The target was a bacterial metallothionein repressor.

Target sequence: MTDHSGKILNQAKAQRMAEFFGVLGDANRWRILSALATGEMRVGELAAAVEMSESAVSHQLRTLRTARLVSYRKEGRNVIYRLKDHHILNLYRDASEHLDEPEDGHTH

Starting minibinder sequence: SSLARIATSLVELAESIVASAAEEPENDDVYAETKEFLAASRQIVRRLAGDDQAFLDRLSRRLDRAEERLDRARNQ

All structures and changes in binding described here were computed, and none was checked by experiment.

## Variant 1: R47Y

The predicted change in binding for the binder mutation R47Y was a large decrease. In the parent sequence, the best design so far, R47 on helix 2 donated a hydrogen bond to the backbone of target F20. Tyrosine may have been too rigid to replace that bond, although the variant could not be placed reliably on the target.

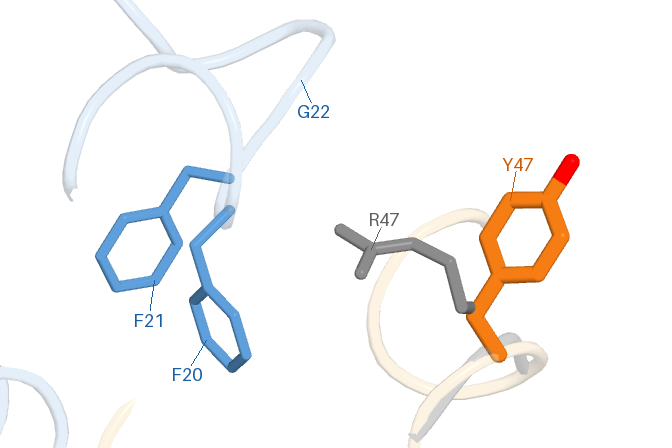
R47Y laid onto the parent's pose near target F20, F21 and G22, with the old side chain gray, the new one orange and target residues blue. Only one of the repeated predictions is pictured each time, with dashes for its possible hydrogen bonds; only those that persist from model to model count as bonds in the text.

## Variant 2: S16E and I44W

With S16E and I44W in place, predicted binding fell sharply. Binder S16 on helix 1 had hydrogen-bonded to target D85 and H87, while I44 on helix 2 rested against target F21 and L24. Glutamate could have repelled D85, and tryptophan could have crowded the hydrophobic patch, but no dependable complex emerged and neither mutation could be singled out.

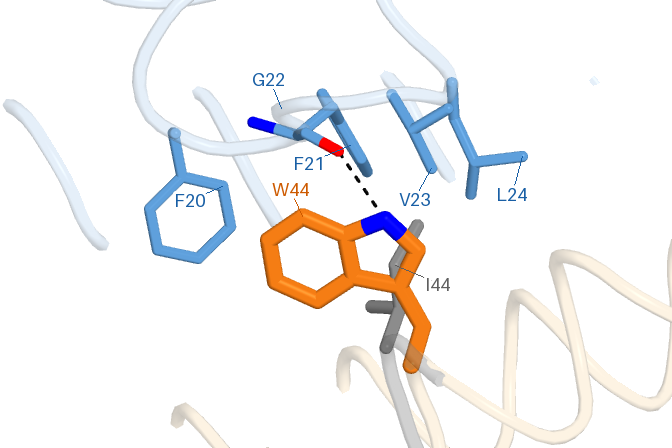
I44W beside target residues F20 through L24.

## Variant 3: R5Y

Relative to the parent sequence, R5Y made the modelled interaction much weaker. Binder R5 on helix 1 had lain against target D94 and formed a salt bridge with it. The variant's placement was uncertain, but losing the positive charge opposite this aspartate was a plausible cause.

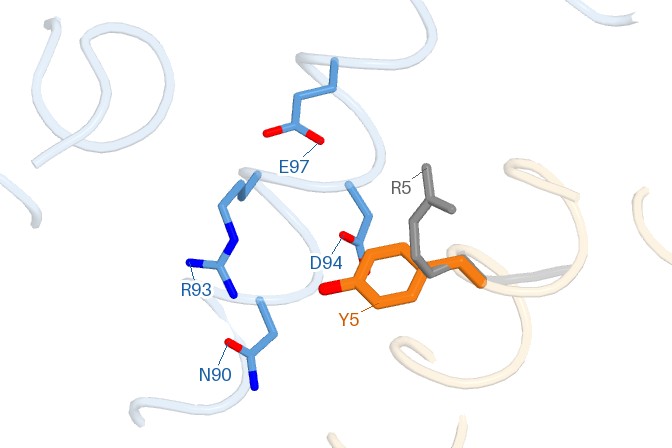
R5Y laid onto the parent's pose near target N90, R93, D94 and E97.

## Variant 4: L10P

Introducing L10P was predicted to weaken binding greatly. Binder L10 had made a hydrophobic contact with target L91. Proline lacks the backbone amide hydrogen that a helix relies on, so it probably distorted helix 1. No convincing bound structure was obtained.

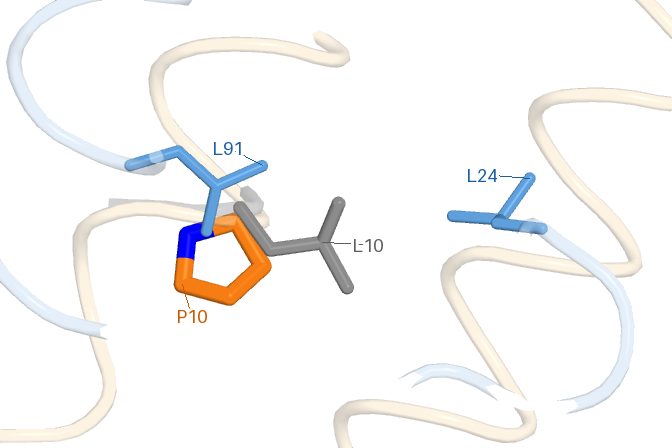
L10P laid onto the parent's pose near target L24 and L91.

## Variant 5: L10W

For L10W, the computed change in binding was a steep decrease. Tryptophan kept the position facing target L91 hydrophobic, yet the binder found no well-defined orientation. Together with the proline result, this suggested that leucine's size and shape mattered as well as its hydrophobicity.

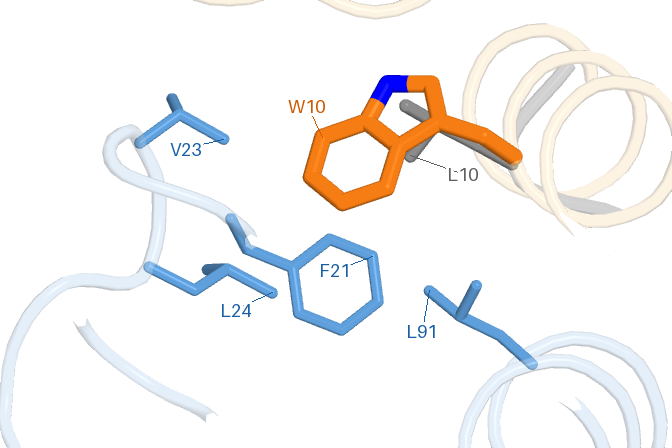
L10W among target F21, V23, L24 and L91.

## Variant 6: S20K

With S20K in place, expected binding dropped substantially. Binder S20, late in helix 1, had hydrogen-bonded to target R68, with target K84 nearby. Lysine probably met repulsion from these positive charges, though the complex was too uncertain to show it.

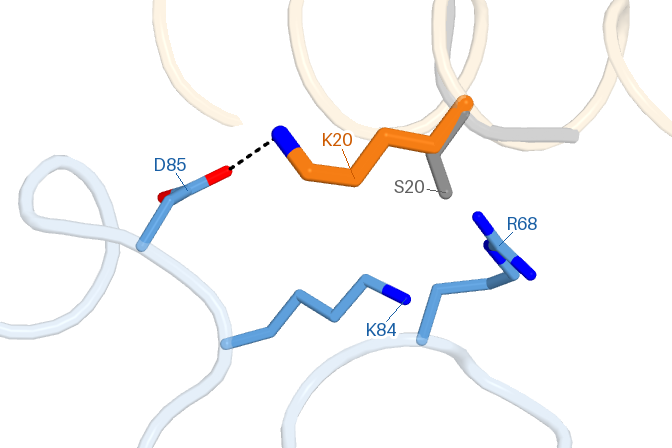
S20K near target R68, K84 and D85.

## Variant 7: R5E and L10Y

Compared with the parent sequence, R5E and L10Y made the predicted interaction far weaker. R5E reversed the charge that had paired with target D94, and L10Y put an aromatic ring opposite target L91. There was no trustworthy structure to inspect, and the earlier single mutations at both positions suggested that either could have contributed.

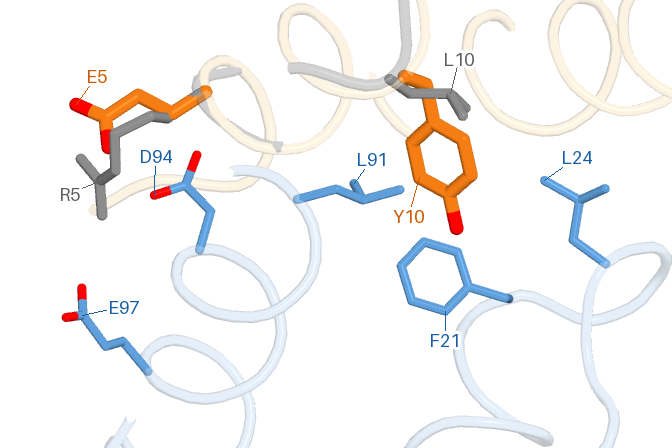
L10Y and R5E laid onto the parent's pose near target F21, L24, L91, D94 and E97.

## Variant 8: E33A

Introducing E33A was predicted to improve binding. Binder E33 on helix 2 had leaned against target T66 and A67 without forming a salt bridge, and alanine kept only the T66 contact. The gain may have come from removing a charge that was costly to shield from water, or from alanine's preference for helices. E33A was carried forward into the parent sequence.

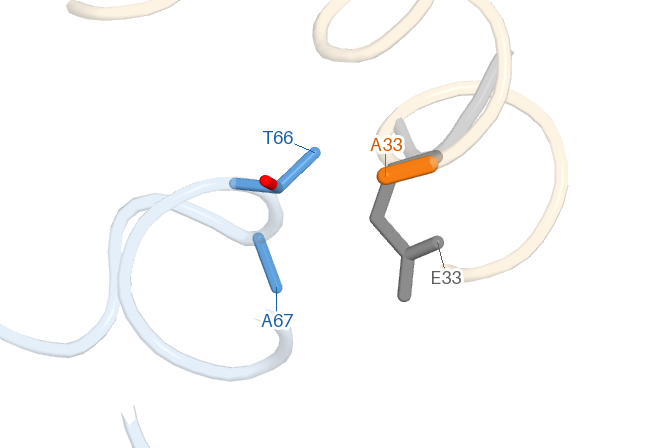
E33A beside target T66 and A67.

## Variant 9: D57S

The computed effect of D57S on binding was an increase. Binder position 57 lay on helix 3, where neither aspartate nor serine made lasting contact with the target. Elsewhere, binder S20 gained a hydrogen bond to target K84, and binder I17 lost contact with target L69. These distant shifts did not clearly explain the gain. D57S joined E33A in the parent sequence.

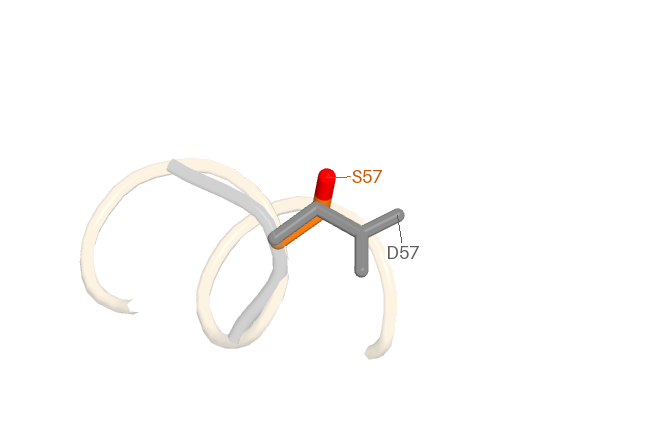
D57S, with no target residue close enough to be drawn.

## Variant 10: S2A and A21V

With S2A and A21V in place on helix 1, modelled binding fell steeply. Binder S2 had hydrogen-bonded to target H98, whereas alanine only grazed H98 and nearby E101. Binder V21 pressed against target R68, which A21 had hardly reached, and binder E26 gained a salt bridge to it. However, binder S20 and V30 lost their packing against R68, and S20 lost its bond to target K84. Either the missing hydroxyl or the rearrangement around R68 could have been responsible.

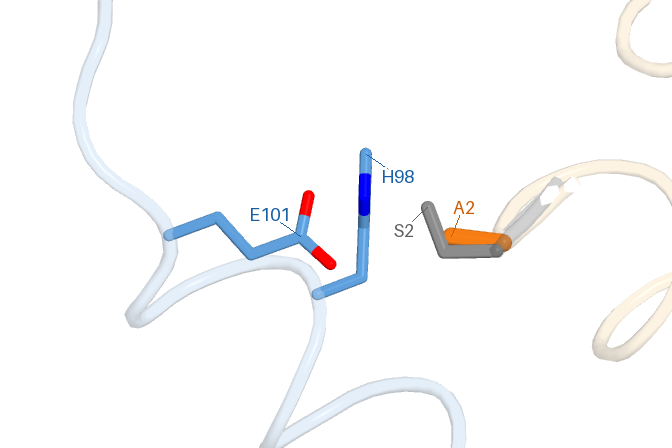
S2A near target H98 and E101.

## Variant 11: S2I and E12D

Relative to the parent sequence, S2I and E12D made the computed interaction much weaker. Isoleucine still touched target H98 but could not hydrogen-bond to it, while binder position 12 remained at the fringe of target H87. Binder R5 gained a salt bridge to target E97, but binder S20 lost its bond to target K84, and binder A40 its contact with target V23. Both replacements of S2 pointed to a useful hydroxyl, although neither was tested alone.

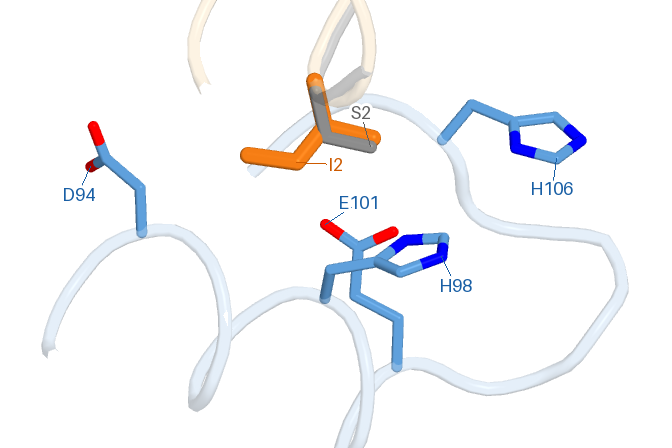
S2I near target D94, H98, E101 and H106.

## Variant 12: R47N

Introducing R47N was expected to weaken binding severely. Asparagine lost the hydrogen bond to the backbone of target F20 and made no persistent contact in its place. Binder S2 gained a hydrogen bond to target E101, while binder S20 lost its bond to target K84. As with R47Y, the result suggested that reaching the target backbone took arginine's long, flexible side chain.

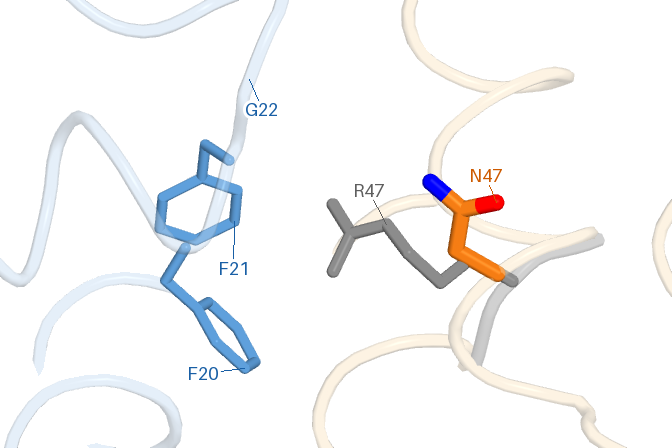
R47N near target F20, F21 and G22.

## Variant 13: S20D

The predicted change in binding for S20D was essentially none. Aspartate replaced serine's hydrogen bonds to target R68 and K84 with salt bridges, and binder S2 gained a hydrogen bond to target E101. A negative charge apparently suited this basic patch better than lysine had, but the cost of stripping water from it may have cancelled the attraction. The parent sequence kept serine.

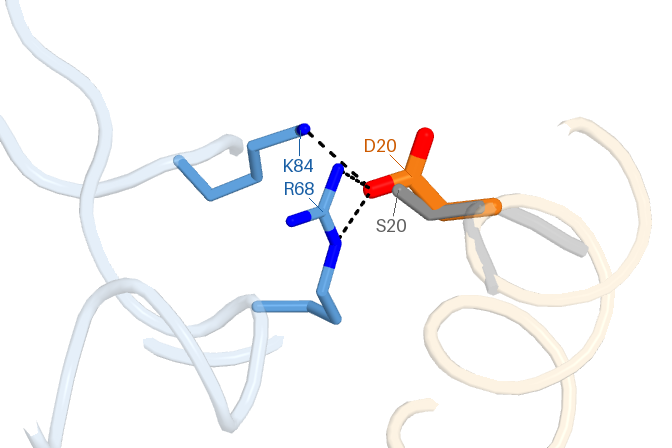
S20D beside target R68 and K84.

## Variant 14: L13F and S20Q

With L13F and S20Q in place, computed binding fell a long way. Binder L13 on helix 1 had nestled among target L69, H87 and I88, where phenylalanine may not have fitted. Glutamine may have been too long to preserve serine's bonds to target R68 and K84. The binding geometry was unresolved, as was each mutation's share of the loss.

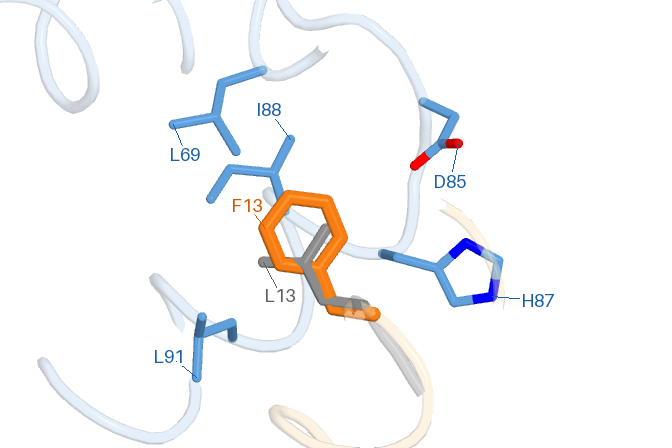
L13F among target L69, D85, H87, I88 and L91.

## Variant 15: S16R

Compared with the parent sequence, S16R made the predicted interaction far weaker. Arginine lay against target D85 and H87 and formed a salt bridge with D85, replacing serine's hydrogen bonds to both. Binder S20 also lost its bond to target K84. Consistent with the variant containing S16E, this site seemed to prefer a small polar residue to a long one of either charge.

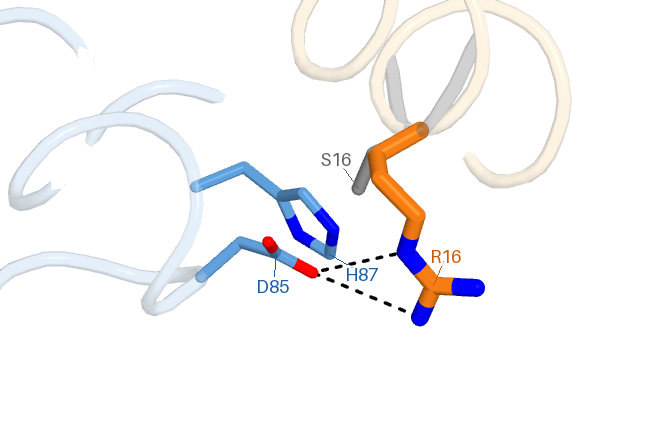
S16R beside target D85 and H87.

## Variant 16: S9R and A40G

Introducing S9R and A40G was predicted to strengthen binding. On helix 1, R9 kept serine's contact with target L91, reached target N90 and exchanged a hydrogen bond to target D94 for a salt bridge. On helix 2, G40 only brushed target V23 and L24, where alanine had made firmer contact. Binder L10 gained contact with target L24, while binder S20 lost its bond to target K84, which was apparently dispensable.

Arginine's charge and reach may have helped, or glycine may have allowed a closer fit, but their effects were not separated. Both mutations were kept.

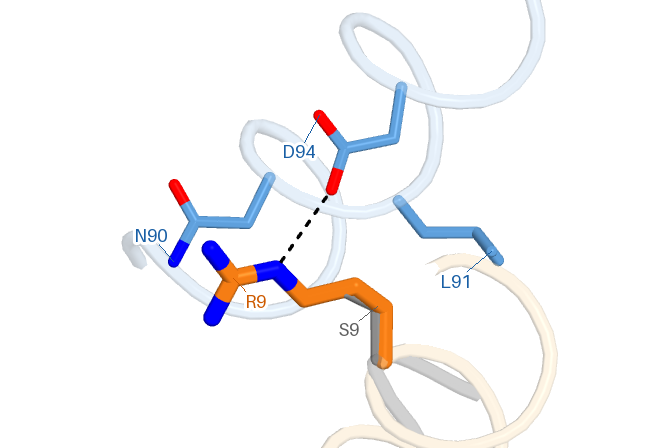
S9R near target N90, L91 and D94.

## What the predictions favored

The best design overall carried S9R, E33A, A40G and D57S, and was predicted to bind far better than the starting sequence, with a confidently modelled interface.

Final sequence: SSLARIATRLVELAESIVASAAEEPENDDVYAATKEFLAGSRQIVRRLAGDDQAFLSRLSRRLDRAEERLDRARNQ

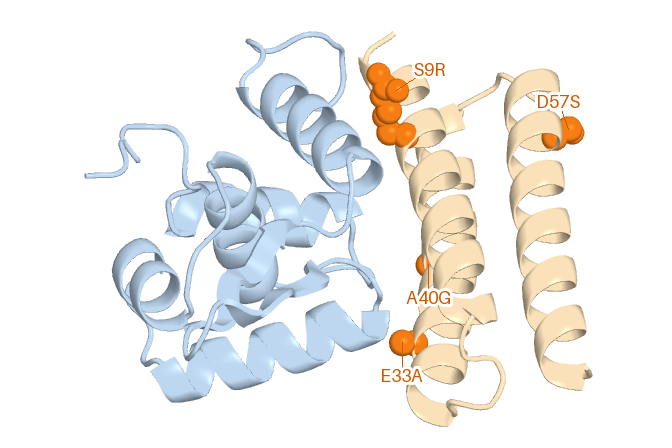
The whole final complex, with the target pale blue, the binder pale orange and side chains that differ from the start as orange spheres.

The predictions favored a hydrophobic face built from binder L3, I6, L10 and L13 on helix 1 and F37, I44 and L48 on helix 2, covering target F20, F21, L24, L69, I88 and L91. Leucine at position 10 had the most direct support. Positions 13 and 44 were changed only in double mutants, and the others were untested.

Around that face, the predictions favored arginines at binder positions 5 and 9 opposite target D94, and another at 47 reaching the backbone of target F20. Serine suited position 16 beside target D85 and H87, and probably position 2 beside target H98. Alanine was preferred to glutamate at 33. Position 20 accepted serine or aspartate next to target R68, which binder I17, E24 and V30 also contacted.

The changes to avoid, according to these predictions, were proline within helix 1, large aromatic replacements at the tested aliphatic positions, lysine facing target R68 and K84, long charged residues at binder position 16, and the loss of binder R5 or R47.